# A minibinder against the C-terminal surface of an AbiEi family antitoxin domain

The binder covers a largely helical surface at the C-terminal end of the target sequence, where a hydrophobic patch lies between charged side chains. The target is a type IV toxin-antitoxin system AbiEi family antitoxin domain-containing protein from Enterococcus faecium.

Target sequence: MYLAQSIYSRGIFSHETALDLFQVGTYIPKKINMMFPKGYNVSKEKLDQYAIQPHYTNKENFDLGVTETESFYGNKILVYDLERTLCDMWNPRYKASVEVKQEALKEYMTSTSRNTNKLRRYMDILKSPKEMTLYMLPLY

Starting minibinder, 84 residues: HSDKEKPIEFMYEQIVTYAKFMTLLIEYVANGMKDEEDEDLDEDDKELMELAKKFAKEYDPKLLIIEGLIILIIQIIKLLIKIA

Backbone model:
Amino acid sequence: MYLAQSIYSRGIFSHETALDLFQVGTYIPKKINMMFPKGYNVSKEKLDQYAIQPHYTNKENFDLGVTETESFYGNKILVYDLERTLCDMWNPRYKASVEVKQEALKEYMTSTSRNTNKLRRYMDILKSPKEMTLYMLPLY
Amino acid sequence: HSDKEKPIEFMYEQIVTYAKFMTLLIEYVANGMKDEEDEDLDEDDKELMELAKKFAKEYDPKLLIIEGLIILIIQIIKLLIKIA
Repeated sequence: MYLAQSIYSRGIFSHETALDLFQVGTYIPKKINMMFPKGYNVSKEKLDQYAIQPHYTNKENFDLGVTETESFYGNKILVYDLERTLCDMWNPRYKASVEVKQEALKEYMTSTSRNTNKLRRYMDILKSPKEMTLYMLPLY
Repeated sequence: HSDKEKPIEFMYEQIVTYAKFMTLLIEYVANGMKDEEDEDLDEDDKELMELAKKFAKEYDPKLLIIEGLIILIIQIIKLLIKIA
């Protein structure tokens, strides 16, 4: 993870990789998920060499929910917070495993650290699908 | 005190959305699960109708309605408790 951040200093760890970093759910990603601004040019050779799965978002939303954390070795890395990550996982254009995104949302909603005001704001900004709302309600 | 109001407002909005979904689901099932376009629905209700059709095909429609109504009632009760 630190090597990927060093190579792509503008990349932000996202999706299943962010879930794994926060220890949410049980899925262990095969590739490192990184988000980039739409139009950012990434070398296919380096993506394959470091097993990076790229994702793209518009520049307006790129900075939403960015936070710093430490890698396993204590190096600083950029990762999306859980609220942004859940919205990314539930984005209809991202064909996430149904089991993975549902497990992540269930674990978040039952957590004592959940922040429903923050999640509501991110869902409004990112225009989250109504299906996400239907799965959230029983989890209250 | 405003922090309590914001979580209650969000839960209320989600209950309203869920109730709209249940209404469309019941209508779809009551009309024999026919895949006809409904030009009277706005964009949000069209999305919910498509989800209602999807879920009614994936699950037992009668059981889906029963479980959905039970969930809705429970969440309404939880909301009322938070207001009290």

Every structure and effect described here comes from a computed prediction of the interface, and none is measured.

The binder's first helix lays Phe10, Met11, Gln14, Ile15, Thr17, Tyr18 and Phe21 across target Thr133, Leu134, Met136, Leu137 and Tyr140, while its Glu9 and Glu13 pair with target Arg120. The second helix meets target Lys130 and Glu131, and the third reaches the end of the target chain. Each design is compared with the incumbent, the best design so far.

## Packing along the three helices

The substitution p.Leu51Phe is predicted to diminish binding sharply. In the starting design, Leu51 of the second helix rests against target Lys130 and Glu131. With phenylalanine the binder cannot be placed reliably, so there are no new contacts to inspect, but a rigid ring may be too bulky for this spot.

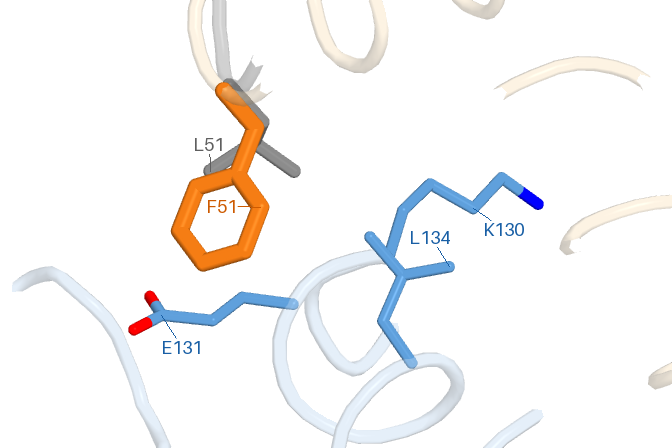
The p.Leu51Phe site, with the old side chain in gray, the new one in orange, and target Lys130, Glu131 and Leu134 in blue. Only one of the repeated predictions is pictured each time, with dashes for its possible hydrogen bonds; the description keeps to bonds found in a majority of the models.

In the third helix, p.Gln75Asn is predicted to be strongly deleterious. Gln75 lies against target Leu137, and the asparagine design yields no trustworthy complex. The amide survives the substitution, so lost reach or asparagine's poorer fit to a helix could be responsible.

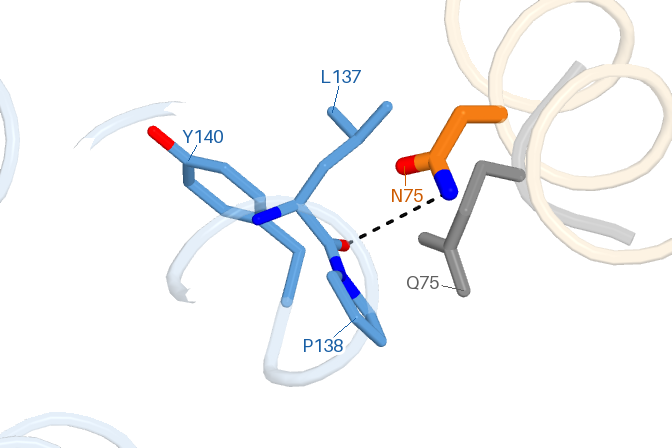
The p.Gln75Asn site beside target Leu137, Pro138 and Tyr140.

For p.Thr17Ser, in the first helix, the prediction is greatly diminished binding. Thr17 sits against target Thr133, whereas with serine the binder's position becomes uncertain. Serine keeps the hydroxyl, which suggests that threonine's methyl group supplies useful packing. The starting design remains the incumbent.

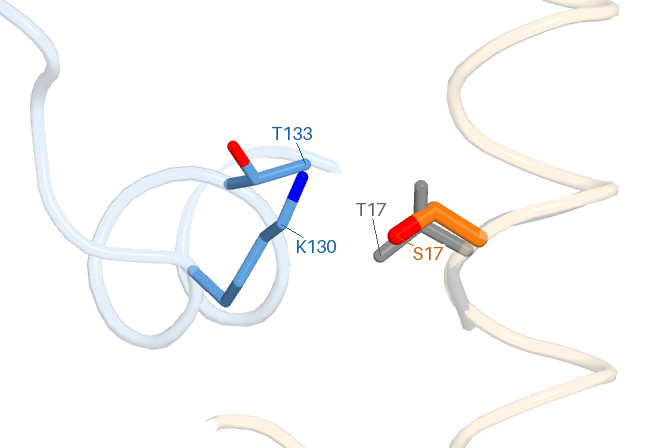
The p.Thr17Ser site with target Lys130 and Thr133.

## The polar margins

The substitution p.Lys54Arg is predicted to boost binding and is carried forward. Both side chains form a salt bridge from the second helix to target Glu131. Arginine's longer reach and flat guanidinium group plausibly give it a better hydrogen-bonding geometry with the same carboxylate.

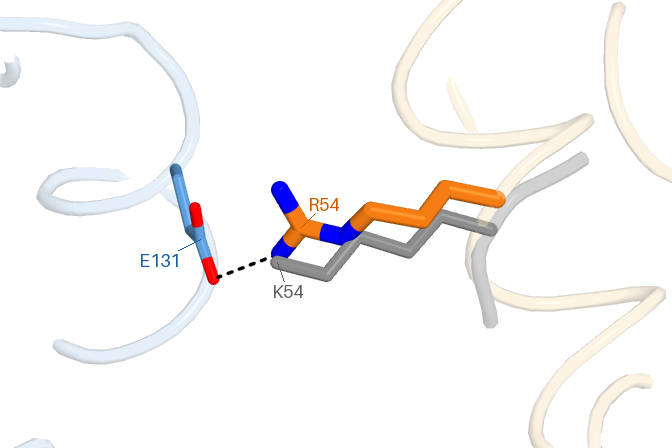
The p.Lys54Arg site opposite target Glu131.

Near the start of the first helix, p.Lys6Glu is predicted to be deleterious and is dropped. Lys6 leans on target Asn117. Glutamate instead forms a salt bridge with target Arg114, hydrogen-bonds to Thr116 and touches Tyr140, while binder Pro7 comes against Asn117. The changed partners suggest a shift in how the binder sits, which may cost more than the new contacts return.

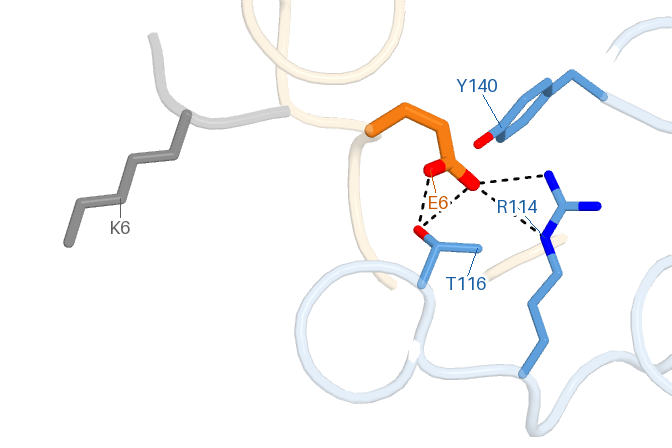
The p.Lys6Glu site with target Arg114, Thr116 and Tyr140, the old binder superposed on the new pose.

## Outside the contact surface

A charge reversal further along the first helix, p.Glu27Lys, is predicted to diminish binding. Neither residue makes a lasting contact with the target, so the interface does not explain the result. Glu27 stays.

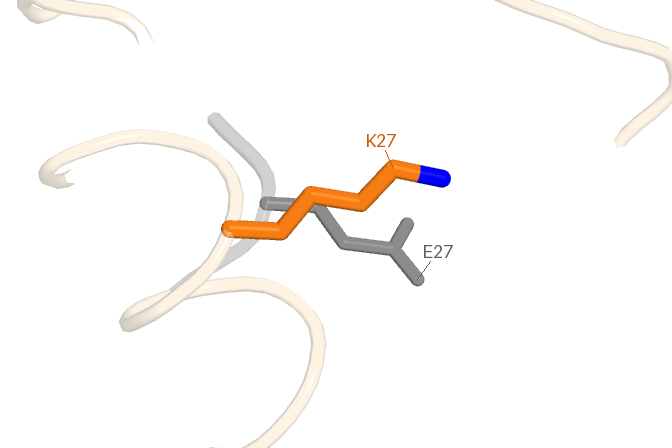
The p.Glu27Lys site, with no target residue near enough to draw.

The prediction for p.Glu67Asp, in the third helix, is deleterious, and the incumbent stands. Neither acid engages the target consistently. Aspartate is less favorable in helices than glutamate, so the cost may lie within the binder's own fold.

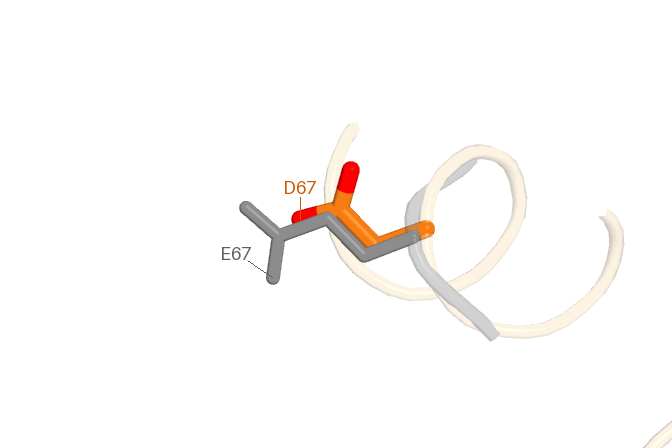
The p.Glu67Asp site, with no target residue in drawing range.

In a binder loop, p.Tyr59Gly is predicted to be beneficial, and it joins Arg54 in the incumbent. Position 59 has no persistent target contact before or after, but binder Phe55 now settles against target Glu131. A more flexible loop might let the neighboring helix adjust, although that link is only an inference.

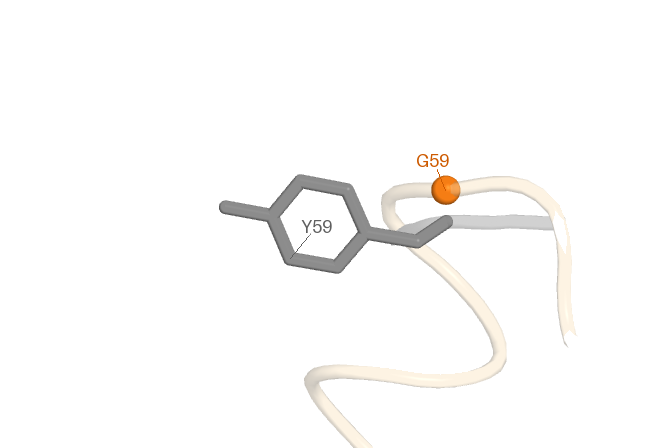
The p.Tyr59Gly site, too far from the target for any of its residues to appear.

## Around target Glu131 and Leu134

The reversion p.Arg54Lys is predicted to diminish binding. Arg54 holds its salt bridge with target Glu131, whereas lysine in this background only grazes that residue. This agrees with the earlier comparison in suggesting that arginine reaches the carboxylate more readily, and Arg54 is retained.

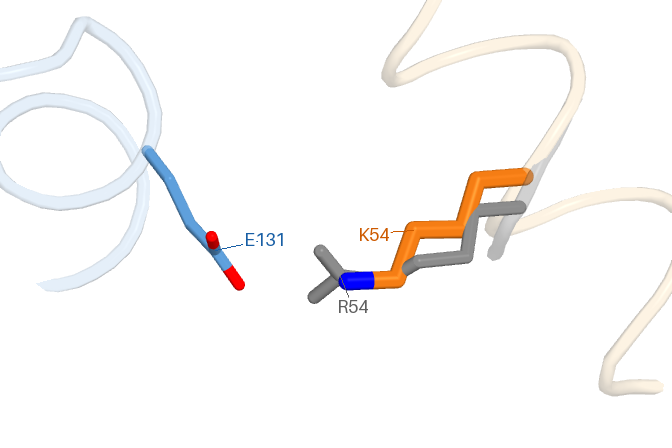
The p.Arg54Lys site with target Glu131.

Removing a hydroxyl from the first helix with p.Tyr18Phe is predicted to be deleterious. Both rings lie on target Leu134 and Leu137, a nonpolar surface suited to an aromatic side chain. The contacts do not reveal what the hydroxyl adds, but the incumbent keeps its tyrosine.

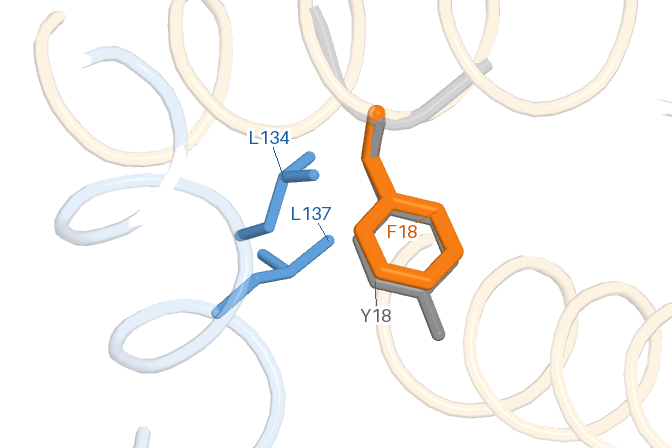
The p.Tyr18Phe site against target Leu134 and Leu137.

## The first helix, from target Asn117 to Thr133

With p.Lys6Leu, predicted binding is greatly diminished. In the incumbent, Lys6 only brushes target Asn117 and Arg120. Leucine lies against target Thr116 and Tyr140 instead, and the distant contact between binder Phe55 and target Glu131 disappears. Glutamate at this position also met Thr116 and Tyr140, so both substitutions may draw the binder into a less favorable orientation.

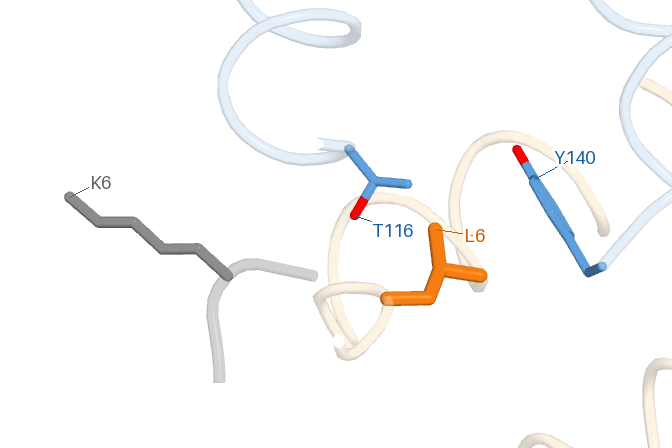
The p.Lys6Leu site with target Thr116 and Tyr140, the old binder overlaid on the new pose.

The substitution p.Glu9Gln is predicted to be severely deleterious. Glu9 forms a salt bridge with target Arg120, which glutamine scarcely contacts. Because the two side chains are nearly the same size and shape, the negative charge is probably what matters. The incumbent is unchanged.

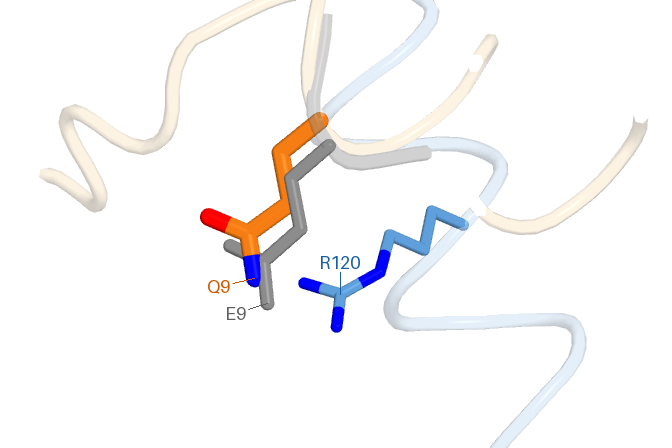
The p.Glu9Gln site facing target Arg120.

At position 7, p.Pro7Glu is predicted to boost binding, and this design becomes the incumbent. Proline rests against target Asn117, whereas glutamate hydrogen-bonds to it through the binder's backbone. Proline lacks an amide hydrogen and restricts the main chain, so the gain may owe more to its removal than to the added charge.

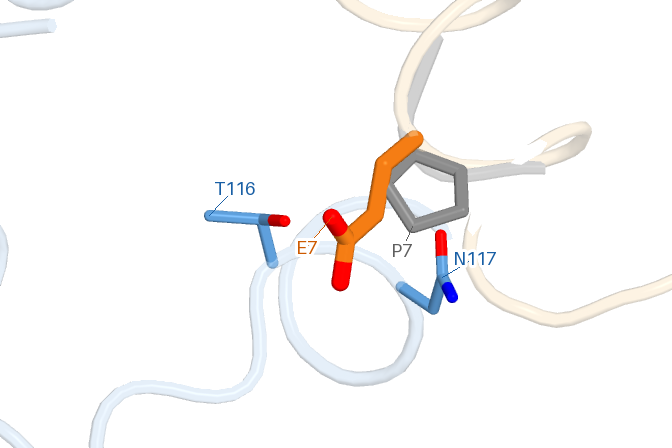
The p.Pro7Glu site beside target Thr116 and Asn117.

Next door, p.Lys6His is predicted to be neutral and is not adopted. Histidine packs against target Asn117, which lysine only skims. Binder Glu7 gains a salt bridge with target Arg114 and contact with Thr116 and Tyr140, but the backbones of binder Asp3 and Glu7 lose their hydrogen bonds to Asn117. The gains and losses appear to cancel.

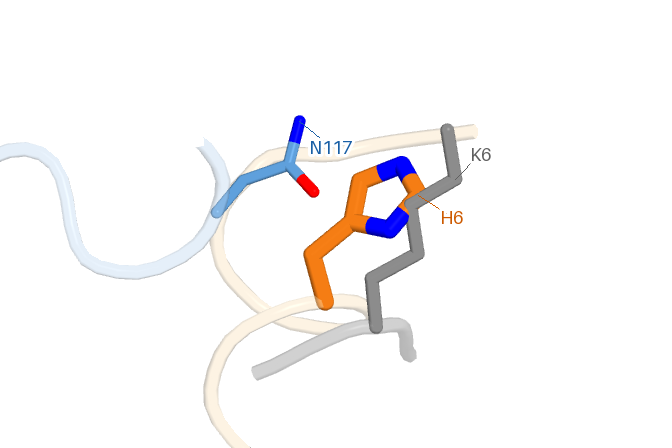
The p.Lys6His site with target Asn117.

The substitution p.Glu13Asn is predicted to diminish binding steeply. Glu13 pairs with target Arg120, while the shorter, uncharged asparagine finds no stable partner. Binder Phe10 picks up target Tyr140, but binder Asp44 loses its salt bridge with target Lys130. Together with the result at position 9, this suggests that the acids around Arg120 help to position the whole binder.

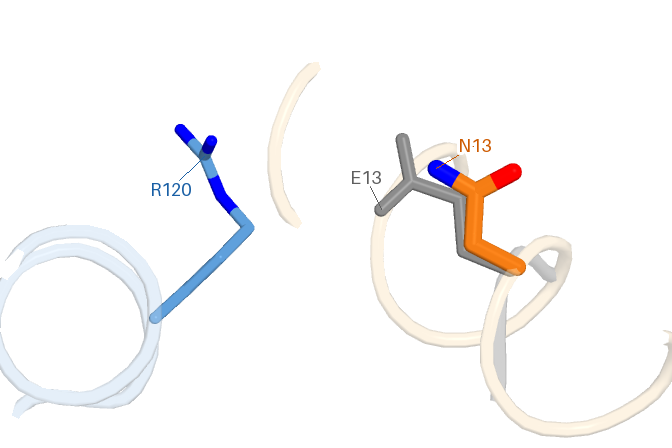
The p.Glu13Asn site facing target Arg120.

A strongly deleterious effect is predicted for p.Thr17Trp. Threonine fits against target Thr133, and the tryptophan design gives no dependable binding arrangement. Since the smaller serine also fares badly, the site seems to need a close match in size, with the indole probably too large.

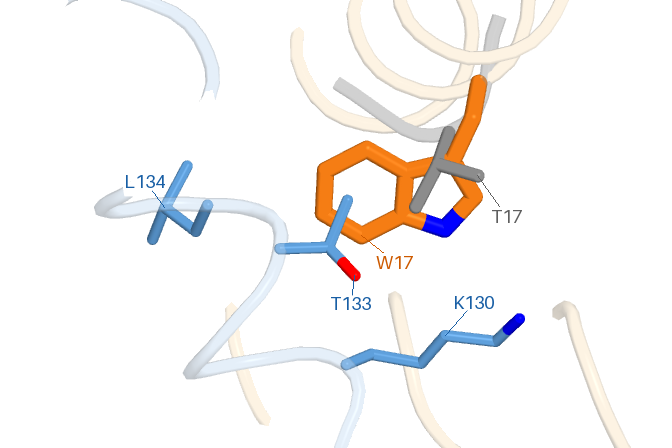
The p.Thr17Trp site with target Lys130, Thr133 and Leu134.

## The interface as a whole

The best design carries p.Pro7Glu + p.Lys54Arg + p.Tyr59Gly, which together are predicted to boost binding greatly over the starting design.

Final sequence: HSDKEKEIEFMYEQIVTYAKFMTLLIEYVANGMKDEEDEDLDEDDKELMELAKRFAKEGDPKLLIIEGLIILIIQIIKLLIKIA

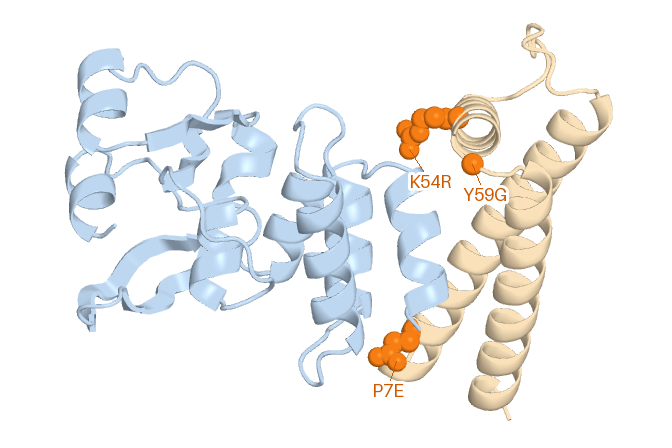
The final complex, with the target in pale blue, the binder in pale orange and the side chains that differ from the start as orange spheres.

The predictions favor a closely fitted, mostly nonpolar center with complementary charges on either side. At the center, the binder does best with threonine at 17 against target Thr133, tyrosine at 18 over Leu134 and Leu137, and glutamine at 75 beside Leu137. Binder Phe10, Met11, Gln14, Ile15, Phe21 and Ile71 complete this surface, although they are never varied.

On one flank, target Arg120 is best met by glutamates at binder positions 9 and 13. On the other, the predictions favor arginine at 54 for target Glu131 and leucine at 51 against Lys130 and Glu131, with the untested binder Asp44 and Glu47 also holding Lys130. Glutamate is preferred to proline at 7, where the backbone can then bond to target Asn117, and glycine is preferred to tyrosine in the loop at 59.

The predictions argue against neutralizing the acids that face Arg120, putting large rings at 17 or 51, trimming the side chains at 17, 18 or 75, and replacing Lys6 with glutamate or leucine. They also favor keeping binder Glu27 and Glu67, so a position without target contacts should not be assumed free to change.